Client: My target is a GNAT family N-acetyltransferase from Bacteroidaceae, and my binder is a nanobody.

The target sequence: MTEEALRTIDTLIIAFAANKPIGFMCIQDQKIEALFLAPGHIGKGIGKRLIRLAINRYKAFYIDVNEQNAQATDIYRHLGFEVFRRNETDSQGNPFPILHMQLKLHKGGR

The starting nanobody: QVQLVESGGGLVQPGGSLRLSCAASRSLSRINEVGWYRQAPGKERESVASHIRYLPNNYADSVKGRFTISRDNAKNTVYLQMNSLKPEDTAVYYCTTRRNINYPKSWGQGTQVTVSS

Predicted complex (target, then binder):
Amino acid sequence: MTEEALRTIDTLIIAFAANKPIGFMCIQDQKIEALFLAPGHIGKGIGKRLIRLAINRYKAFYIDVNEQNAQATDIYRHLGFEVFRRNETDSQGNPFPILHMQLKLHKGGR
Amino acid sequence: QVQLVESGGGLVQPGGSLRLSCAASRSLSRINEVGWYRQAPGKERESVASHIRYLPNNYADSVKGRFTISRDNAKNTVYLQMNSLKPEDTAVYYCTTRRNINYPKSWGQGTQVTVSS
Repeated sequence: MTEEALRTIDTLIIAFAANKPIGFMCIQDQKIEALFLAPGHIGKGIGKRLIRLAINRYKAFYIDVNEQNAQATDIYRHLGFEVFRRNETDSQGNPFPILHMQLKLHKGGR
Repeated sequence: QVQLVESGGGLVQPGGSLRLSCAASRSLSRINEVGWYRQAPGKERESVASHIRYLPNNYADSVKGRFTISRDNAKNTVYLQMNSLKPEDTAVYYCTTRRNINYPKSWGQGTQVTVSS
């Protein structure tokens, strides 16, 4: 890792079970940019716990989700996120509408 | 999304080896998940191998120890090394990438692998 990476620092959180990495989360500019779990660990509440950690410890108040992923959107709404902007295409111009979500109780504005 | 093109498929005898390549149209540097699926005639598409950044590789039990997924970010390419091939490995193999779990996977058009004597 070079010192240049520190200027654009992502917060990287790796979740472990039995000394094995089972998931990771990346946070940049108060936004959860990535969240992945190993296949055998999906559906066990680990993702929700990671998102709560991101909110409470790292002030990650933003997340993007593809509009067609209603299940993820429902999870984020349950965790207190709400849609504040919708783009018809993703950041690369593909026709996948993106919901931009922010934590409802966040007071700093954006 | 990334456009993906697979190559390296073909006809091979049982016990042989093939290396599949998957060329990406854009940099893989922001892609956190890459994978290979396969679909044999009359069967559902199944996961063969996956690599999620920072996590151990995952393999279907039927290929563990015989197949190895890898990626070369400098060449924007994902690989599947397939050794000790069996007739049961005959299928169309698809490369996948995913930037973020909240986004859909990108899929290639597939490459045929046929294992027959």

Where do they meet?

Consultant: Mostly along the target's strands and neighbouring loops. The nanobody's CDR1 and CDR2 loops cover target Phe24 and Phe36, while CDR3 runs past target Leu35, Asn66 and Ile98. Numbering is sequential along each chain, not by an antibody scheme. Every structure and outcome here is computed, not measured.

Client: The first candidate has Y54P and N58F. Binder Tyr54 rests on target Leu12 and Phe24, and binder Asn58 on target Pro39. Would these changes compromise the hold?

Consultant: Yes, severely, the prediction says. No reliable placement emerges. Proline may distort CDR2 as well as removing an aromatic ring, but either change could be responsible.

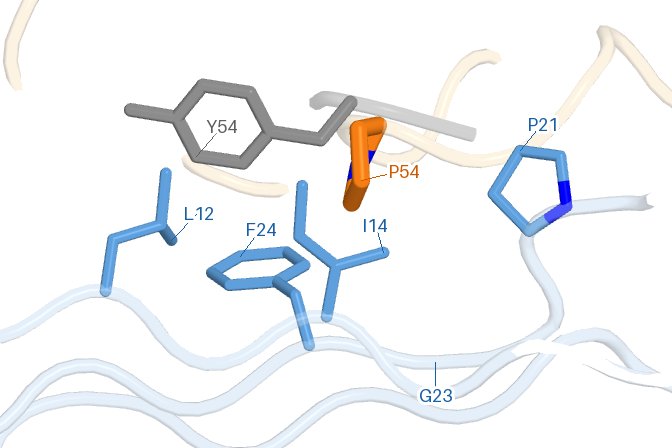
Y54P overlaid on the earlier pose, with the old side chain gray, the new one orange, and target Leu12, Ile14, Pro21 and Phe24 blue. The close-ups each come from a single predicted structure, whose polar contacts are dashed; the text follows the consensus of the predictions, so the two can differ.

Client: Back on the starting design, take R26N and N58V. Binder Arg26 grazes target Gln92, and binder Asn58 meets target Pro39. Is binding lower or higher?

Consultant: Lower, as modelled. Binder Asn26 has no lasting contact, Val58 still meets target Pro39, and binder Tyr54 adds target Ile14. These small shifts don't explain the decline.

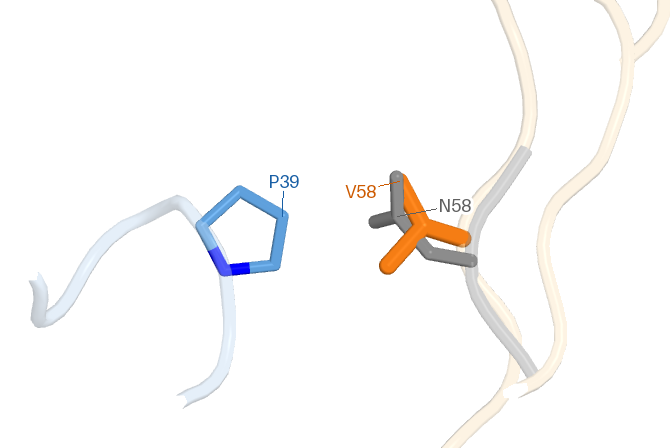
N58V beside target Pro39.

Client: Binder Asn100 hydrogen-bonds to the backbone of target Glu33, and binder Ile101 lies against target Leu35. Could N100S with I101M cost some grip?

Consultant: No, the predicted grip tightens, and both changes carry forward. Binder Ser100 makes only light contact. Binder Met101 touches target Leu35, Phe36, Leu37 and Ile42, and its backbone hydrogen-bonds to target Asn69 and the Leu35 backbone. The longer side chain probably fills this hydrophobic patch, though serine may contribute.

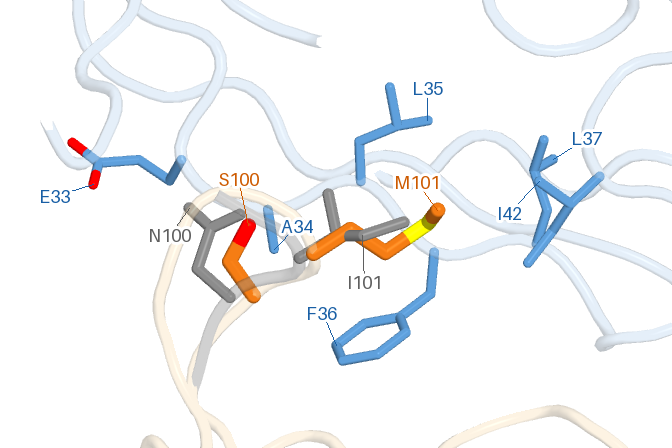
N100S and I101M with target Glu33 through Leu37 and Ile42.

Client: Binder Leu55 covers target Pro21, Ile22, Gly23 and Ala38; binder Pro104 meets target Asn66 and Phe96. True or false: with L55N and P104E, binding falls short of the best design so far.

Consultant: True, far short in the prediction. Binder Asn55 keeps only target Pro21, which binder Pro56 loses. Binder Glu104 makes a backbone hydrogen bond to target Asn66 but leaves Phe96. Both polar replacements seem to sacrifice nonpolar contact.

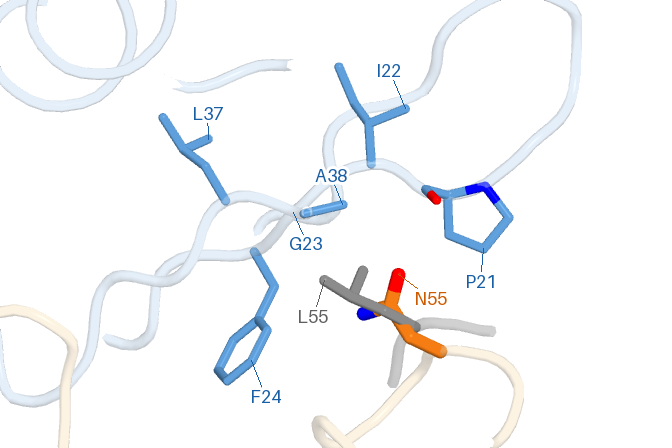
L55N with target Pro21 through Phe24, Leu37 and Ala38.

Client: Binder Arg98 leans on target Phe36. Would R98E weaken the hold?

Consultant: Yes, a weaker hold is expected. Binder Glu98 still meets that ring, but binder Met101 loses target Ile42. Arginine may suit an aromatic neighbour better than a negative charge does.

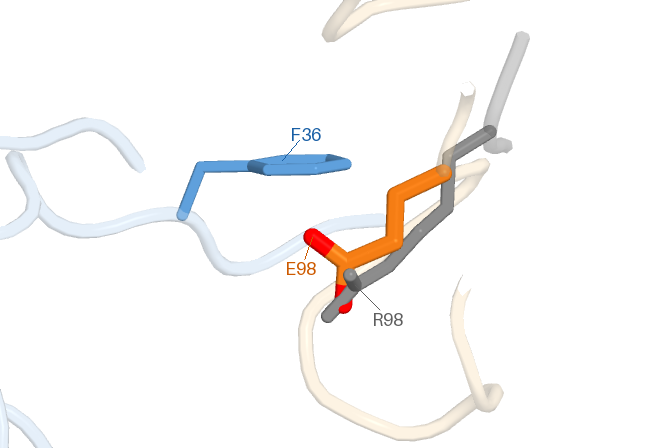
R98E beside target Phe36.

Client: Binder Ser100 brushes target Glu33 through Phe36. Is binding lower or higher after S100L?

Consultant: Neither; it is computed to be essentially the same, so serine stays. Binder Leu100 settles against target Ala34. Meanwhile binder Arg98 loses target Phe36, and binder Met101 loses target Leu37 and its backbone bond to Leu35. The gain and losses may cancel.

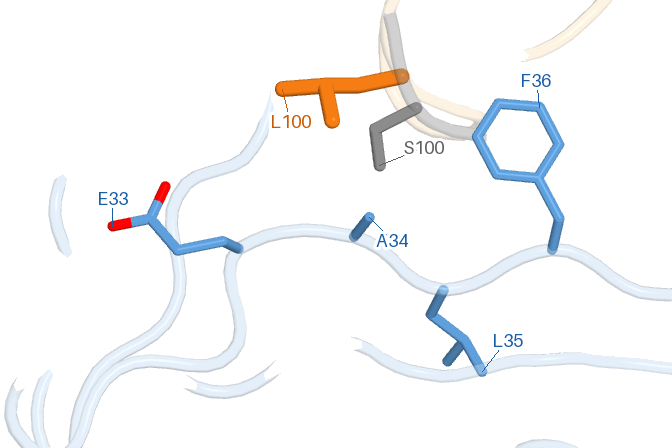
S100L with target Glu33, Ala34, Leu35 and Phe36.

Client: Binder Met101 reaches target Leu35, Phe36, Leu37 and Ile42. Could M101V cost some grip?

Consultant: Yes, the modelled grip loosens. Valine retains only target Leu35, including the backbone bond. It is hydrophobic too, so reach is probably what it lacks.

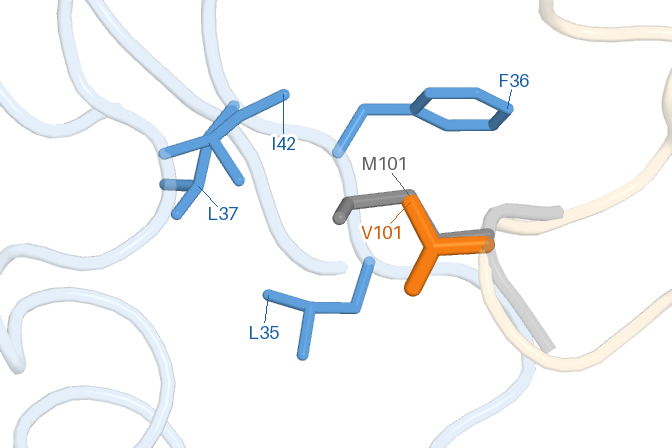
M101V with target Leu35, Phe36, Leu37 and Ile42.

Client: Binder Arg53 skims target Phe24, and binder Ser100 skims target Glu33 through Phe36. True or false: R53V with S100M binds less well than the best design so far.

Consultant: True, much less well, by prediction. Both new residues make closer contact, but binder Met101 loses its hydrogen bonds to target Leu35 and Asn69, and binder Arg30 nears the like-charged target Arg7. These shifts may hurt, though leucine's tolerance at binder position 100 argues against blaming bulk alone.

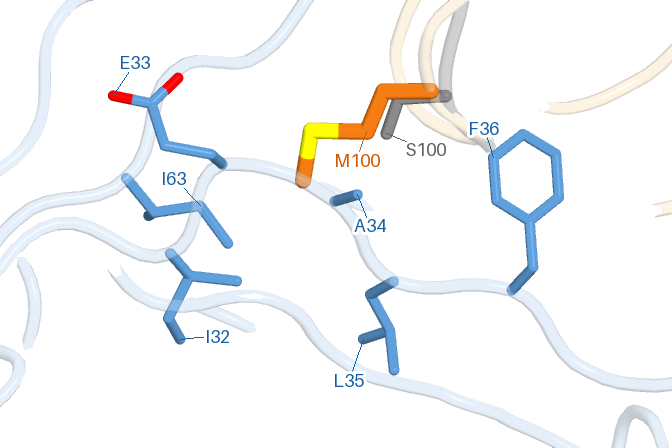
S100M with target Ile32 through Phe36 and Ile63.

Client: Binder Tyr103 sits against target Ile98. Would Y103L compromise the hold?

Consultant: Unlikely; the hold is predicted to tighten, and this change is kept. Leucine touches target Asp64 and Val65 as well as Ile98. New hydrogen bonds join binder Ser100 to target Leu35 and binder Val2 to target Gln92, although binder Met101 loses its bond to target Asn69. The smaller side chain may let CDR3 seat more closely.

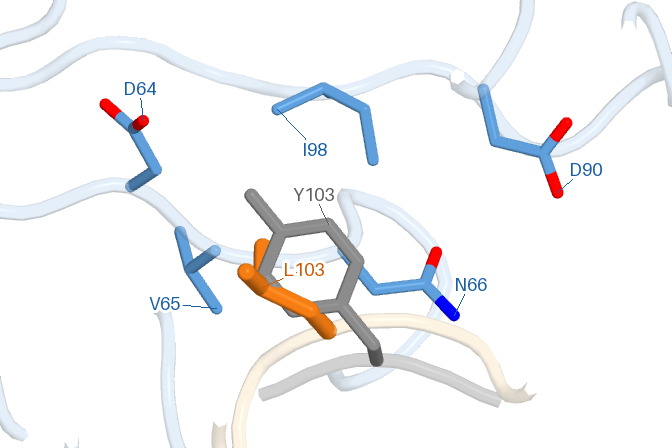
Y103L with target Asp64, Val65, Asn66, Asp90 and Ile98.

Client: Binder Leu55 contacts target Pro21, Ile22, Gly23 and Ala38, while binder Lys105 grazes target Asp90 and Gln92. Is binding lower or higher after L55F and K105L?

Consultant: Higher, as computed, and both carry forward. Binder Phe55 keeps leucine's contacts and adds target Phe24, Phe36 and Leu37, while binder Leu105 remains peripheral. Binder Gln1 and Arg99 gain hydrogen bonds to the backbones of target Ser91 and Glu33, respectively. The broad ring plausibly helps, but neither change appears alone.

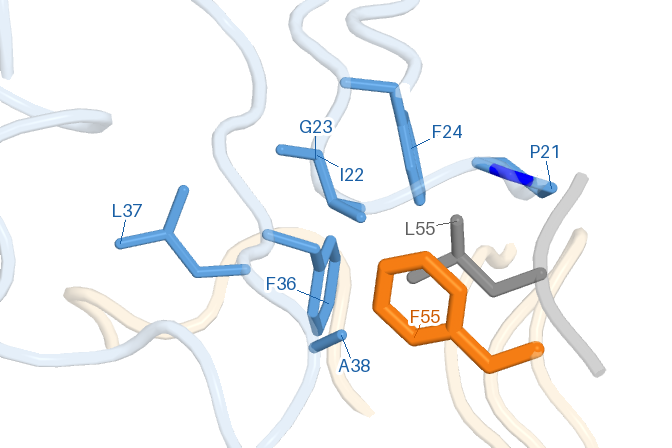
L55F with target Pro21 through Phe24 and Phe36 through Ala38.

Client: Binder Arg53 brushes target Phe24, and binder Tyr54 covers target Leu12, Ile14, Pro21 and Phe24. Could R53K with Y54F cost some grip?

Consultant: No, the predicted grip stays about as before, and the pair is not adopted. Both positions keep their contacts, suggesting that tyrosine's hydroxyl matters little on this nonpolar patch.

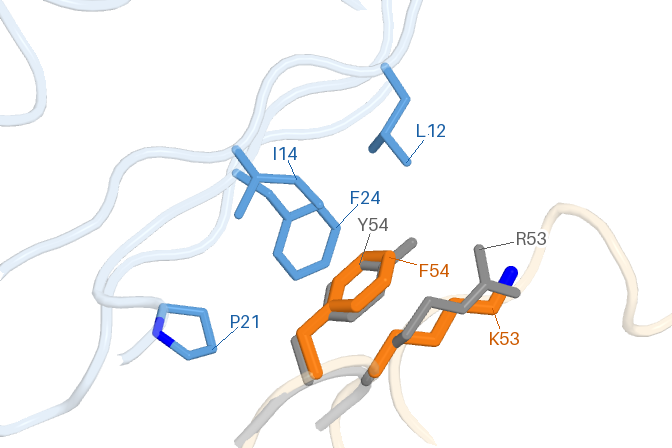
R53K and Y54F with target Leu12, Ile14, Pro21 and Phe24.

Client: Binder Tyr54 covers that patch, and binder Leu103 meets target Asp64, Val65 and Ile98. True or false: Y54Q with L103G falls behind the best design so far.

Consultant: True, far behind in modelled binding. Binder Gln54 keeps only target Ile14 and Phe24, and binder Gly103 just grazes target Asn66. Binder Asn102 also loses its backbone bond to target Asn66. Stripping nonpolar surface from both loops is the likely cause.

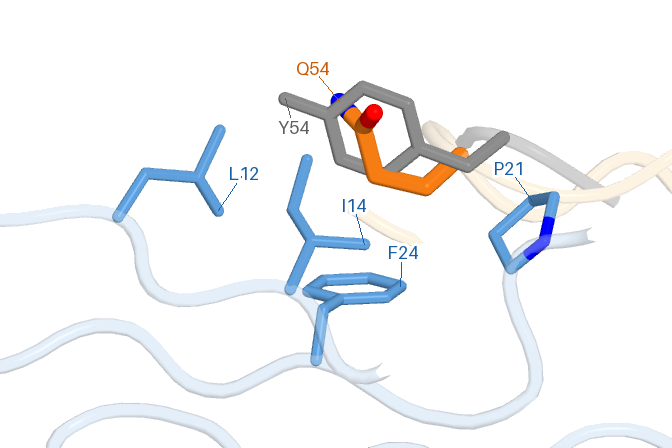
Y54Q with target Leu12, Ile14, Pro21 and Phe24.

Client: Binder Ile52 nestles against target Phe24 and Phe36. Would I52L compromise the hold?

Consultant: Yes, that is the prediction. Leucine touches both rings, but binder Phe55 loses target Phe36 and Leu37. Binder Arg99 also gains a salt bridge to target Asp64 while nearing the like-charged target Lys31. Moving the side chain's branch may disturb how its neighbours fit.

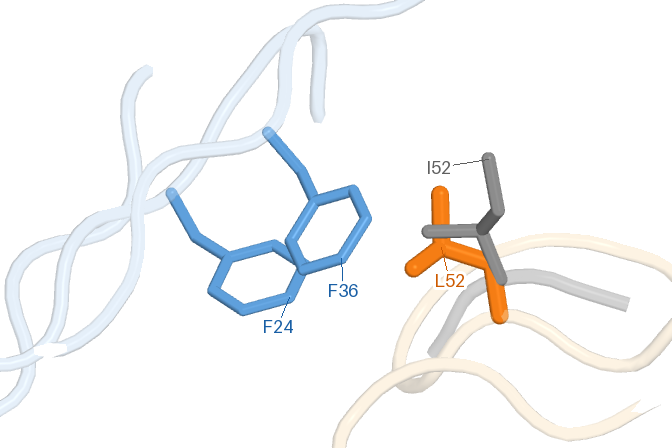
I52L with target Phe24 and Phe36.

Client: Binder Phe55 spans target Pro21 through Phe24 and Phe36 through Ala38. Is binding lower or higher after F55R?

Consultant: Far lower, as predicted, with no dependable binding arrangement. A charged side chain is probably costly to bury on such a nonpolar surface.

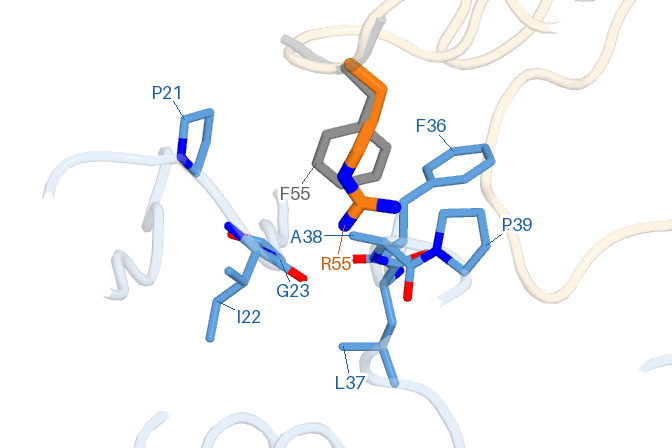
F55R overlaid on the earlier pose, with target Pro21 through Gly23 and Phe36 through Pro39.

Client: Binder Arg98 now only brushes target Phe36, and binder Leu105 skims target Asp90 and Gln92. Could R98F with L105M cost some grip?

Consultant: Yes, the computed grip loosens greatly. Binder Phe98 lies against target Phe36, and binder Met105 grazes target Gln92. However, binder Arg99 loses its hydrogen bond and salt bridge to target Glu33, which may outweigh the added ring contact.

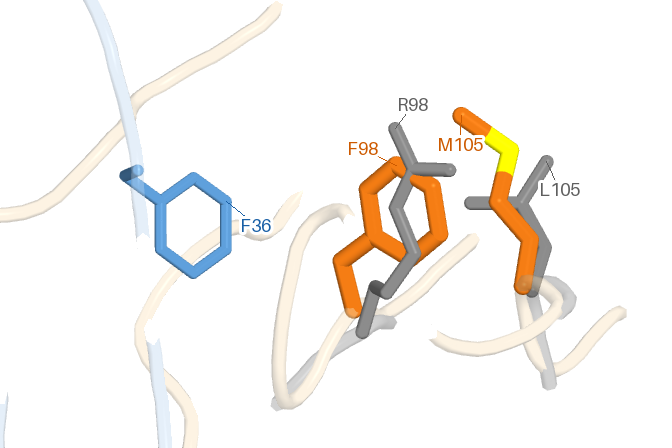
R98F and L105M with target Phe36.

Client: Binder Asn102 touches target Val65, hydrogen-bonds to target Tyr76 and pairs backbones with target Asn66. Binder Leu105 lies lightly by target Asp90 and Gln92. True or false: N102K with L105R binds less well than the best design so far.

Consultant: True, according to the prediction. Binder Lys102 keeps the backbone bond but trades target Val65 and Tyr76 for Ala72, while binder Arg105 stays peripheral. Lysine may be too long for asparagine's niche.

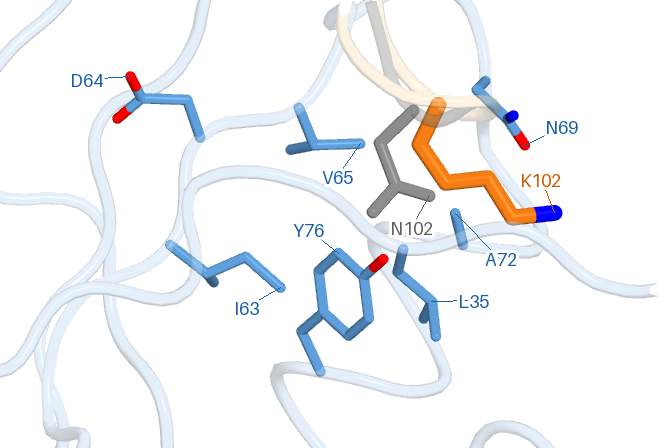
N102K with target residues including Val65, Ala72 and Tyr76.

Client: With binder Asn102 in that niche and binder Arg53 grazing target Phe24, would R53K and N102D compromise the hold?

Consultant: Unlikely; the modelled hold stays about the same, and neither is adopted. Aspartate preserves the contacts with target Val65, Asn66 and Tyr76, probably because it matches asparagine's size and also accepts hydrogen bonds.

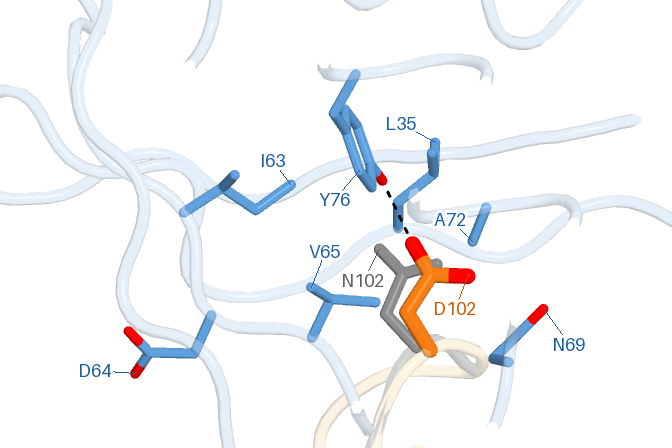
N102D with target residues including Asp64, Val65 and Tyr76.

Client: Binder Phe55 covers the patch around target Pro21 and Phe36, and binder Arg99 has a salt bridge and hydrogen bond to target Glu33. Is binding lower or higher after F55E and R99K?

Consultant: Much lower, by prediction, and no trustworthy placement emerges. Charge at binder position 55 is again a likely culprit, though lysine's share is unknown.

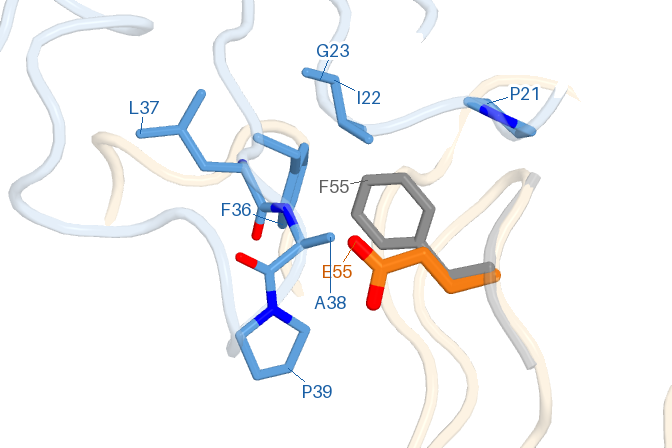
F55E overlaid on the earlier pose, with target Pro21 through Gly23 and Phe36 through Pro39.

Client: Binder Leu103 rests on target Asp64, Val65 and Ile98. Could L103D cost some grip?

Consultant: Yes, the grip is expected to loosen. Aspartate finds no stable contact, and binder Asn102 loses target Val65. A carboxylate probably fits poorly beside nonpolar residues and the target's acidic Asp64.

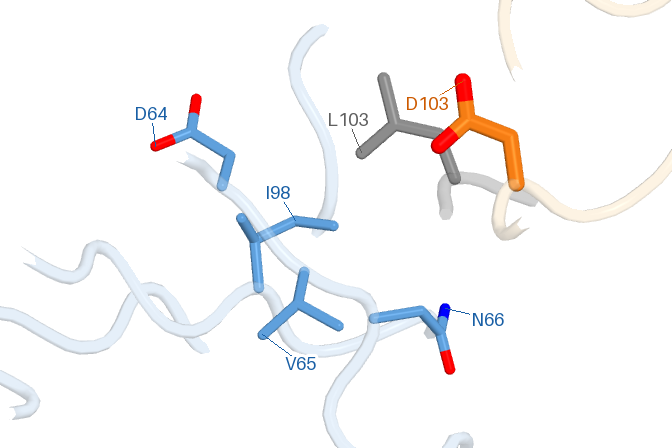
L103D with target Asp64, Val65, Asn66 and Ile98.

Client: Which design comes out best overall?

Consultant: The one carrying L55F, N100S, I101M, Y103L and K105L. Its predicted binding is far better than the starting design's, and its interface is modelled with confidence.

Its sequence: QVQLVESGGGLVQPGGSLRLSCAASRSLSRINEVGWYRQAPGKERESVASHIRYFPNNYADSVKGRFTISRDNAKNTVYLQMNSLKPEDTAVYYCTTRRSMNLPLSWGQGTQVTVSS

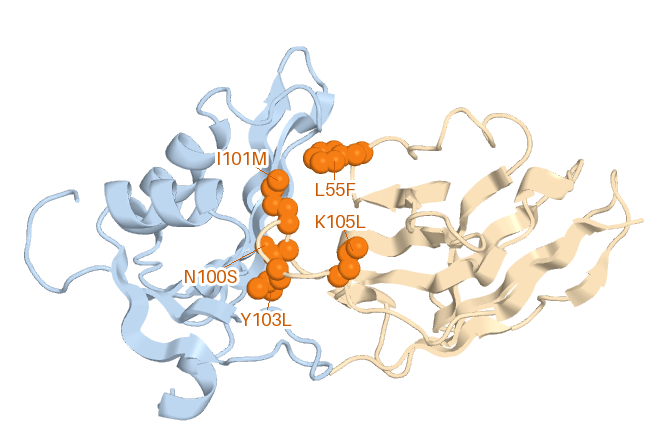
The whole final complex, with the target pale blue, the binder pale orange and side chains that differ from the start as orange spheres.

Client: So what does this target want from a binder?

Consultant: The predictions favor well-fitted hydrophobic side chains on two loops. In CDR2, that means Ile52 against target Phe24 and Phe36, an aromatic ring at position 54 over target Leu12 and Ile14, and Phe55 across the patch between target Pro21 and Ala38.

In CDR3, they favor a long, nonpolar Met101 reaching target Leu37 and Ile42, and a compact Leu103 against target Val65 and Ile98, with binder Pro104 beside target Phe96. Polar contacts appear to position this loop. Binder Arg99 pairs with target Glu33, the loop's backbone bonds to target Leu35 and Asn66, and asparagine or aspartate at binder position 102 hydrogen-bonds to target Tyr76. There is some latitude for lysine at binder position 53 and leucine at 100.

On the binder, the predictions argue against charge at 55, acidic residues at 98 or 103, a short side chain at 101, and even leucine at 52. They also suggest checking the neighbours of every change, since a residue can gain contact while the loop around it loses more.